The target is an acyl carrier protein, a small, acidic, helical protein that carries growing acyl chains during fatty acid synthesis. The site covers its C-terminal helix and tail, a neighbouring stretch rich in glutamate, and a little of the N-terminus.

Target sequence: MNNILESDVGKRVVAVISKKFNIKEEINGSANFINDFGADSIDVVELIMELEEEFGIEIPAEESEKILTADLAILYIQAHI

Starting antibody Fv: VH: QVQLVQSGAEVKKPGASVKVSCKASGYTFTDYTMHWVRQAPGQGLEYMGWISPDGSITNYAQKFQGRVTMTRDTSISTVYMEVRRLRSDDTAVYYCATFKGKDNVWGQGTLVTVSS VL: DIVMTQSPSSLSASVGDRVTITCRASQNIYSLFHWYQHEPGKAPKLLIYAASRLQGGVTSRFSGSGSGTDFTLTISTLQPEDFATYYCLQQSGLRQTFGGGTKVDIK

The predicted pose of the binder on its target:
């Protein structure tokens, strides 16, 4: 099984998430930002804005509502680079 | 500058499969996601799906799920798109393309004709 | 998937006419939207990116407007080389989708 968290995109996504939520340990790509990291809606909006800046892309609100895990963030970013 | 060169035209019978190649020339092959689009005669452009830069992630439009496979060989800068269980309505020109804002490169197209 | 509704599906026009073509998205796609020109036997050609930005090498007779869900391509003064099929494309969703196309024929 390829670990998409180890790709260039994956490493950069994990870095943004780990910094945002002060996570010192390995992130499970399927962990839910809200349920597993305790994010509120503002935290998710801020995370999405940081990802947009990191990758130079725009993520519309309708798509960002679905991006609740690192795996989903990486999938979306890979589709738009 | 990236150029995309596709394999030549193919004629196939219903039930067969076809594998179209798309070779990139340029040093940025692994920077871009590769997309596939087709156009059947008299029809519009139809999006088929994409494969990630390193080939590890694919995503196919619903219509093609289960019949299409995309693979990527980064050592020769080539993407492959295979359609299985061909039907006559799979007759089309197939294009590979990169899409990132204004950075937009298309292959020349590959005509696949499916006839009995 | 995001549905792009393009209209009209075809039109007949004369050299010198002003032509407008529209696309409507099934959800807000901001300006993640492009216009293509397609001639038989050639790859599609990007005309307008990000809804309104003219691609390099494209004549300024083409212009795009709109954001969100409603988008318009305008050809100010139709020329003989402009008789082609035009497509819109959205790049907001996980998978991209084209409008149904608009064939511009000589009257």
């Amino acid at each position: 099984m390829n670990n998409i968290l180890e790709s260039d995109v994956g490493k950069r996504v994990v870095a943004v998430i780990s910094k945002k939520f002060n996570i010192k340990e390995e992130i499970n790509g399927s962990a839910n930002f809200i349920n597993d990291f305790g994010a509120d809606s503002i935290d998710v909006v801020e995370l999405i804005m940081e990802l947009e800046e990191e990758f130079g892309i725009e993520i519309p609100a309708e798509e960002s509502e679905k991006i609740l895990t690192a795996d989903l963030a990486i999938l979306y970013i890979q589709a738009h680079i | 500058q990236v150029q995309l060169v596709q394999s030549g035209a193919e004629v196939k019978k219903p039930g067969a499969s076809v594998k179209v190649s798309c070779k990139a020339s340029g040093y940025t092959f692994t920077d871009y996601t590769m997309h596939w689009v087709r156009q059947a005669p008299g029809q519009g452009l139809e999006y088929m799906g994409w494969i990630s830069p390193d080939g590890s992630i694919t995503n196919y439009a619903q219509k093609f799920q289960g019949r299409v496979t995309m693979t990527r060989d980064t050592s020769i800068s080539t993407v492959y798109m295979e359609v299985r269980r061909l039907r006559s309505d799979d007759t089309a020109v197939y294009y590979c393309a990169t899409f990132k804002g204004k950075d937009n490169v298309w292959g020349q197209g590959t005509l696949v004709t499916v006839s009995s | 998937d995001i549905v792009m509704t393009q209209s009209p599906s075809s039109l007949s026009a004369s050299v010198g006419d002003r032509v407008t073509i529209t696309c409507r998205a099934s959800q807000n796609i901001y300006s993640l939207f492009h216009w293509y020109q397609h001639e038989p036997g050639k790859a599609p050609k990007l005309l307008i990116y990000a809804a309104s930005r003219l691609q390099g090498g494209v004549t300024s007779r083409f212009s795009g407007s709109g954001s969100g869900t409603d988008f318009t391509l305008t050809i100010s003064t139709l020329q003989p080389e402009d008789f082609a099929t035009y497509y819109c494309l959205q790049q907001s969703g996980l998978r991209q989708t084209f409008g149904g196309g608009t064939k511009v024929d000589i009257k």

Numbering is sequential along each chain, and antibody residues are labelled heavy-chain or light-chain. Every structure and every effect on binding here is a computed prediction, not a measurement. Each design is compared with the parent, the best sequence so far.

Design 1 combines heavy-chain T33->I and I57->S with light-chain L94->S, and is a far poorer predicted binder. In the parent, heavy-chain T33 hydrogen-bonds to the backbone of target Q78 and I81, heavy-chain I57 rests on target I4 and Q78, and light-chain L94 covers target L75. Removing a hydroxyl and two hydrophobic side chains may cost too much, but the complex is modelled too uncertainly to tell.

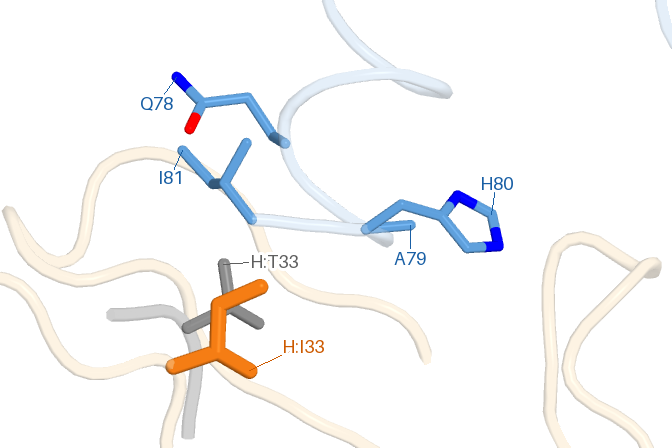
Heavy-chain T33->I on the parent's pose near target Q78 and I81, with the old side chain gray, the new one orange and target residues blue. Dashes in these pictures mark polar contacts in a single prediction; the text follows the consensus of the predictions, so the two can differ.

With heavy-chain F99->D and light-chain L94->M, predicted binding is sharply reduced. No reliable pose emerges. Methionine is a more flexible partner for target L75 than leucine. Heavy-chain F99 has no lasting target contact, so aspartate might instead disturb CDR-H3 or be repelled by the acidic target.

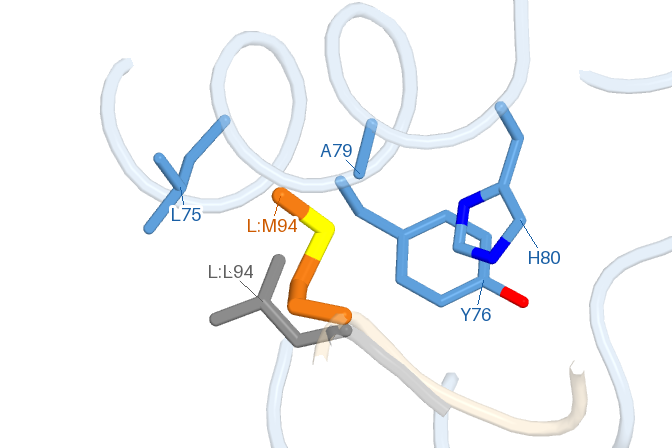
Light-chain L94->M on the parent's pose, beside target L75 and Y76.

Heavy-chain P53->M, light-chain Q27->Y and light-chain S92->H together are predicted to be damaging. The original residues respectively lie against target I81, hydrogen-bond to target E63, and bond through the backbone to target Y76. All the replacements are larger and could crowd the interface, though their placement is uncertain.

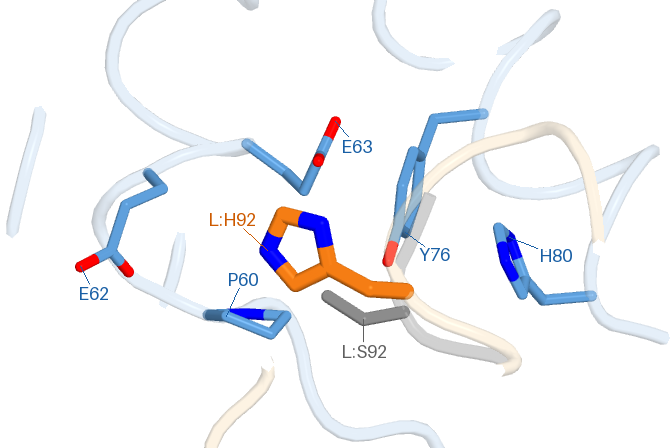
Light-chain S92->H on the parent's pose, near target E63, Y76 and H80.

Design 4, with heavy-chain S52->R and light-chain Y30->W, is much less likely to bind, by the model. The parent's small serine fits against target Q78, while its tyrosine lies on target P60 and hydrogen-bonds to the backbone of A61. Arginine needs more room and tryptophan lacks the hydroxyl; either might explain why no convincing pose forms.

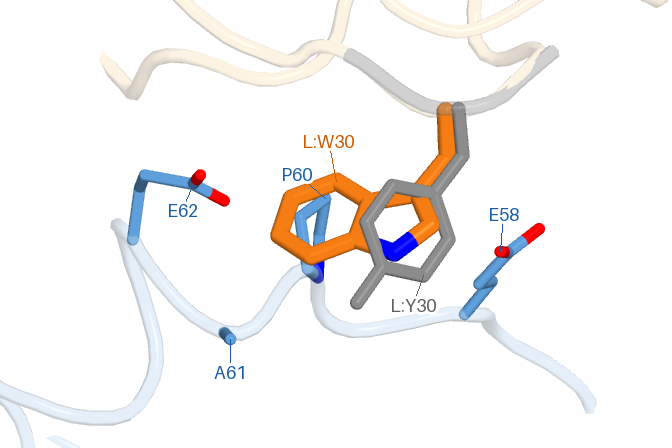
Light-chain Y30->W on the parent's pose, beside target P60 and A61.

Light-chain Y30->W returns with heavy-chain F99->W and light-chain G93->D, and predicted binding falls steeply. The pose is unresolved. In the parent, the backbone of light-chain G93 bonds to target H80. Aspartate restricts that backbone and adds negative charge near an acidic surface, although the tryptophans could also be responsible.

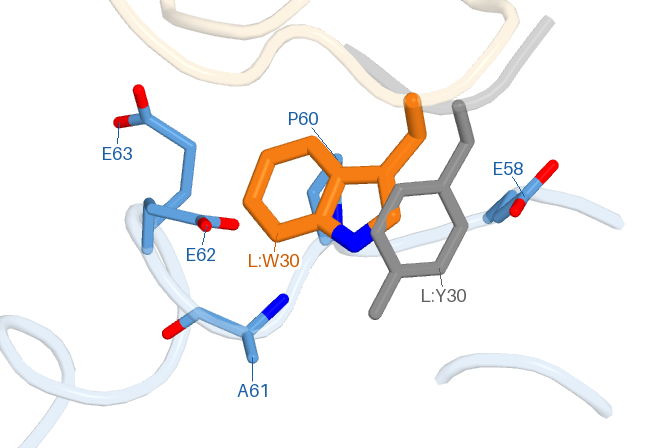
Light-chain Y30->W on the parent's pose, near target E58, P60 and E63.

Design 6 pairs heavy-chain I57->S with light-chain L32->N, and predicted binding is essentially unchanged. The serine trades packing on target I4 and Q78 for a hydrogen bond to Q78. The asparagine only grazes target P60, where leucine lay against both E58 and P60. The new bond may offset the lost packing. Neither mutation is kept.

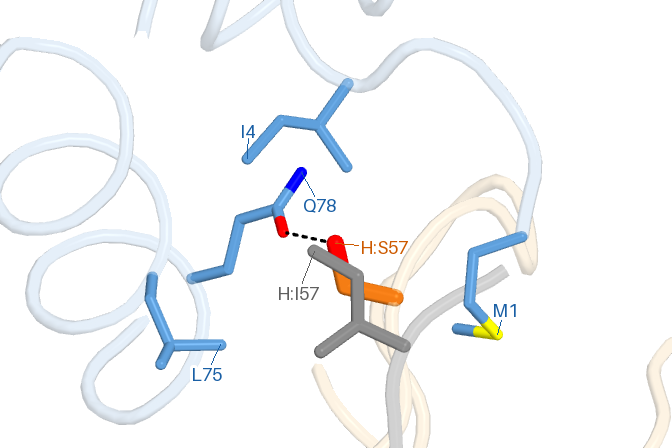
Heavy-chain I57->S near target I4 and Q78.

The light-chain mutations Y30->S, S92->L and L94->W give a much poorer predicted binder. They alter the residues meeting target P60, Y76 and L75, respectively. Extra bulk in CDR-L3 is a plausible cause, but there is no dependable pose to confirm it.

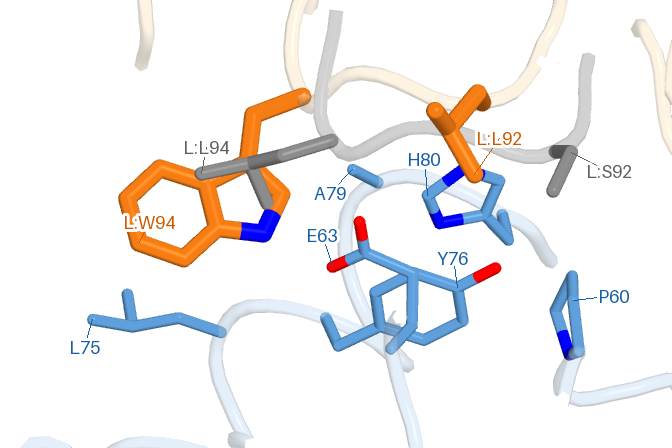
Light-chain L94->W and S92->L near target L75, Y76 and H80.

Heavy-chain P53->S with light-chain S92->Q is predicted to be highly damaging. The model cannot place this antibody with confidence. Losing proline may loosen CDR-H2 against target I81, and glutamine may be too long where the light-chain backbone approaches target Y76.

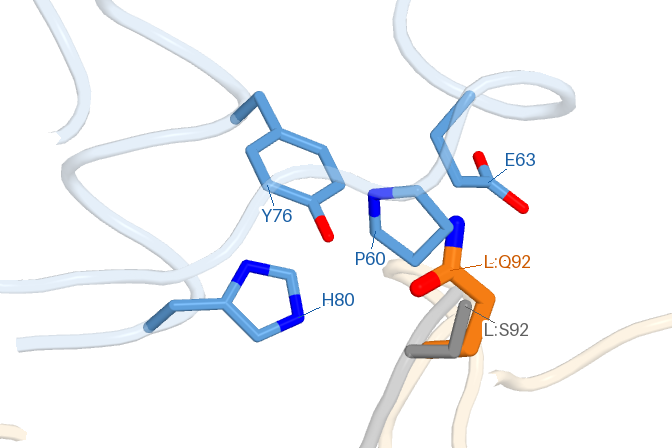
Light-chain S92->Q on the parent's pose, near target Y76 and H80.

Design 9 carries heavy-chain D31->L and Y32->N with light-chain G93->I, and is far less likely to bind, by the model. The heavy-chain pair only brushes target I81 in the parent. The glycine bonds to target H80, and a branched side chain could obstruct that approach, though the new geometry is uncertain.

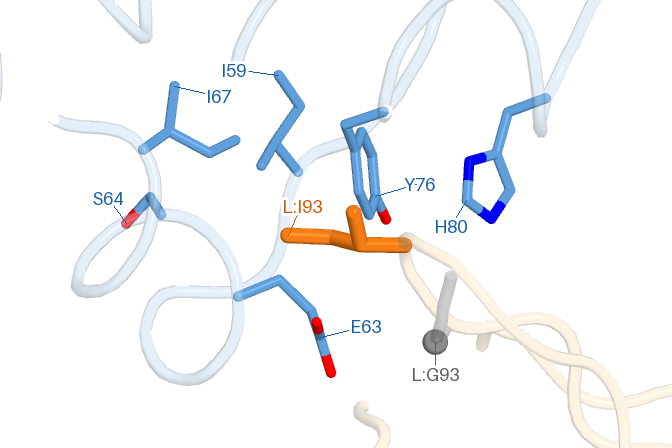
Light-chain G93->I on the parent's pose, near target E63, Y76 and H80.

Combining heavy-chain W50->Q with light-chain N28->Y and L94->W reduces predicted binding. The parent's heavy-chain W50 spans target L75, Q78 and A79, a broad surface that glutamine probably cannot cover. Light-chain L94 also meets L75, while light-chain N28 hardly reaches target E62. No trustworthy pose shows what the new rings do.

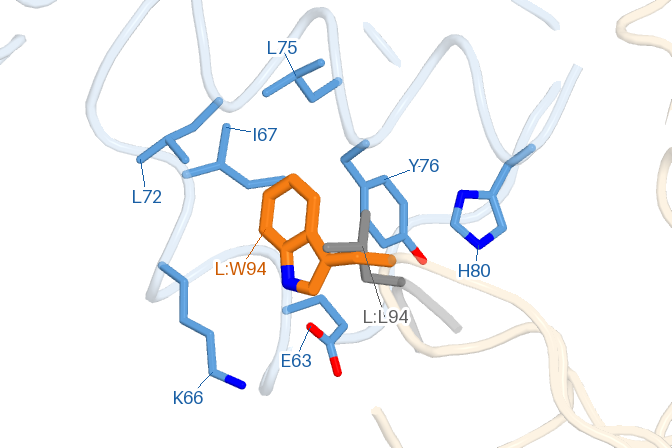
Light-chain L94->W near target L75 and Y76.

Design 11 makes heavy-chain K100->R and light-chain Y30->S, and is a far better predicted binder. Arginine keeps lysine's positive charge and its packing on target I81. Serine still touches target P60, but hydrogen-bonds to E58 in place of the A61 backbone, and light-chain L94 gains contact with target Y76. The smaller residue may let the light chain settle more snugly, although it did not rescue design 7 and arginine may share the credit. This design becomes the parent.

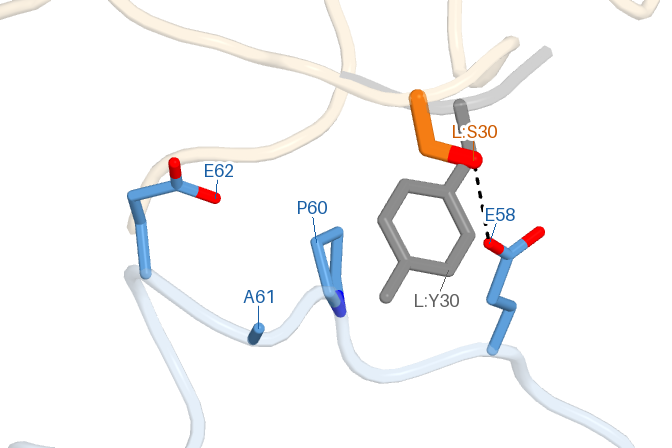
Light-chain Y30->S beside target E58, P60 and A61.

On this parent, light-chain N28->Y, S30->Y and Q91->L greatly reduce predicted binding. The pose becomes uncertain. Restoring tyrosine removes the serine that bonds to target E58, and a second ring arrives near target E62. Light-chain Q91 bonds to target H80 through its backbone, so leucine might act by reshaping the loop.

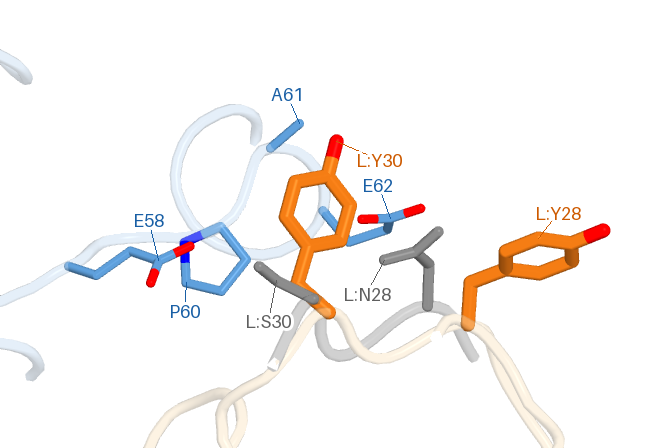
Light-chain S30->Y and N28->Y on the parent's pose, near target E58, P60 and E62.

Heavy-chain D54->N with light-chain L32->F and G93->Q makes a far poorer predicted binder. The aspartate only skims target S7, whereas the leucine sits on target E58 and P60 and the glycine bonds to H80. As with the other replacements of light-chain G93, no credible pose results, suggesting little room for a side chain there.

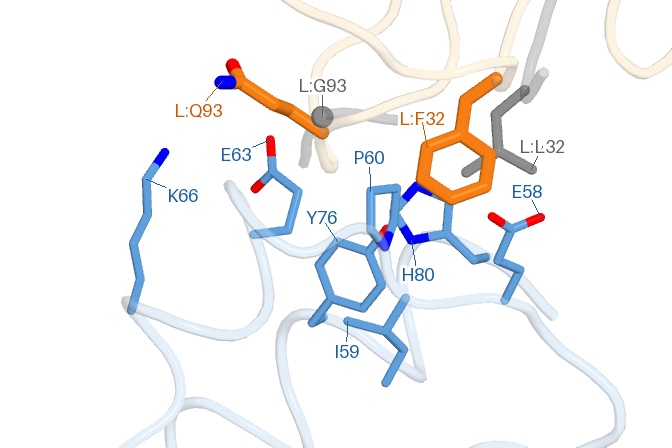
Light-chain L32->F and G93->Q on the parent's pose, near target E58, P60 and H80.

Design 14 introduces heavy-chain Y32->T and S52->T with light-chain N28->I, and is predicted to be strongly damaging. The threonines keep the old contacts with target I81 and Q78, while isoleucine loses a faint touch on E62. The pose shifts: heavy-chain D54 and R100 bond to the backbone of target D8 and F55, respectively, and light-chain S30 switches from target E58 to E63. Heavy-chain W50 leaves target L75, and light-chain Q27 releases E63. These exchanges do not readily explain so large a drop.

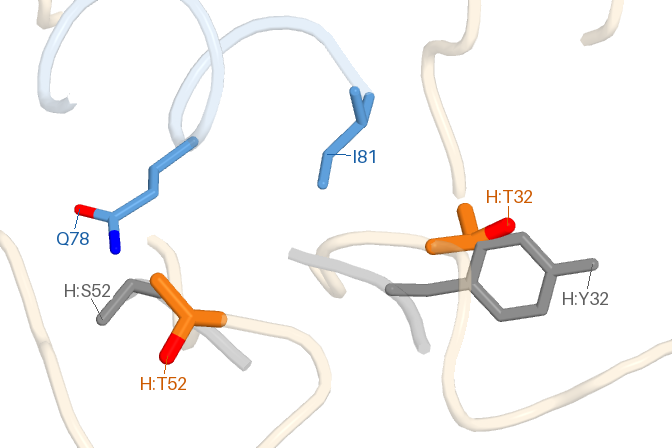
Heavy-chain S52->T and Y32->T near target Q78 and I81.

Heavy-chain S52->N with light-chain N28->S and I29->V improves predicted binding. Asparagine keeps the packing on target Q78 and adds a hydrogen bond to it, while the light-chain pair gives up marginal contacts with target E62 and P60. The pose shifts much as in design 14, with the same losses and the same new bonds to target D8 and F55, although heavy-chain D54 now sits close to the like charge of D8. Since similar shifts accompany opposite outcomes, the asparagine's bond is a plausible, unproven reason for the gain. All three mutations are kept.

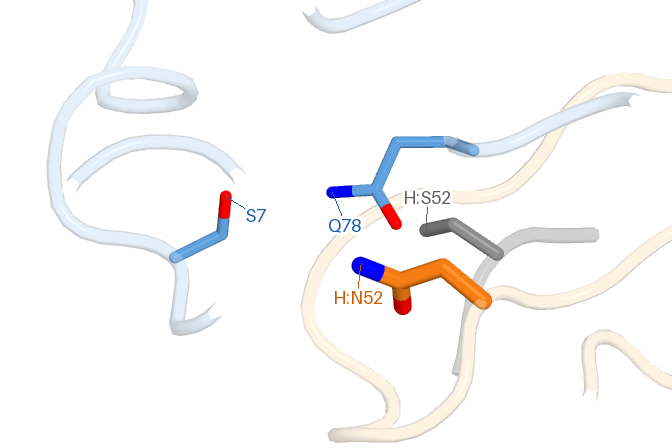
Heavy-chain S52->N near target S7 and Q78.

Design 15 is the best overall, a far better predicted binder than the start, with a confidently modelled interface. It carries heavy-chain S52->N and K100->R and light-chain N28->S, I29->V and Y30->S.

Final sequence: VH: QVQLVQSGAEVKKPGASVKVSCKASGYTFTDYTMHWVRQAPGQGLEYMGWINPDGSITNYAQKFQGRVTMTRDTSISTVYMEVRRLRSDDTAVYYCATFRGKDNVWGQGTLVTVSS VL: DIVMTQSPSSLSASVGDRVTITCRASQSVSSLFHWYQHEPGKAPKLLIYAASRLQGGVTSRFSGSGSGTDFTLTISTLQPEDFATYYCLQQSGLRQTFGGGTKVDIK

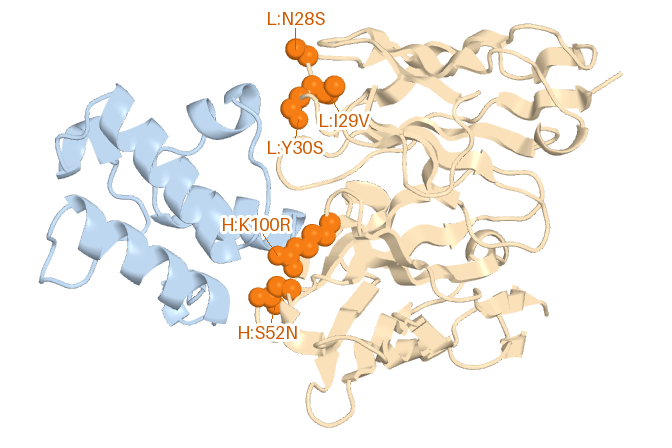
The final complex, with the target pale blue, the antibody pale orange and the mutated side chains as orange spheres.

The predictions favor a binder that grips the target's C-terminal end. Target Q78 takes hydrogen bonds from heavy-chain T33 and N52 and packing from the broad ring of heavy-chain W50. Target I81 rests against heavy-chain P53 and the long, positive R100, which also bonds to the F55 backbone. Light-chain L94 supplies a medium hydrophobic side chain for target L75, and the backbones of light-chain Q91 and G93 hold H80. On the acidic flank, the model favors a small hydroxyl at light-chain 30 near target P60 and E63, with light-chain R53 forming a salt bridge to E58. Heavy-chain 57 and light-chain 32 tolerate polar replacements together.

The predictions argue against replacing light-chain G93, enlarging light-chain S92, placing large rings at light-chain 28 or 30, and disturbing heavy-chain P53 or light-chain L94. Because these mutations were always tested alongside others, each warning remains an inference.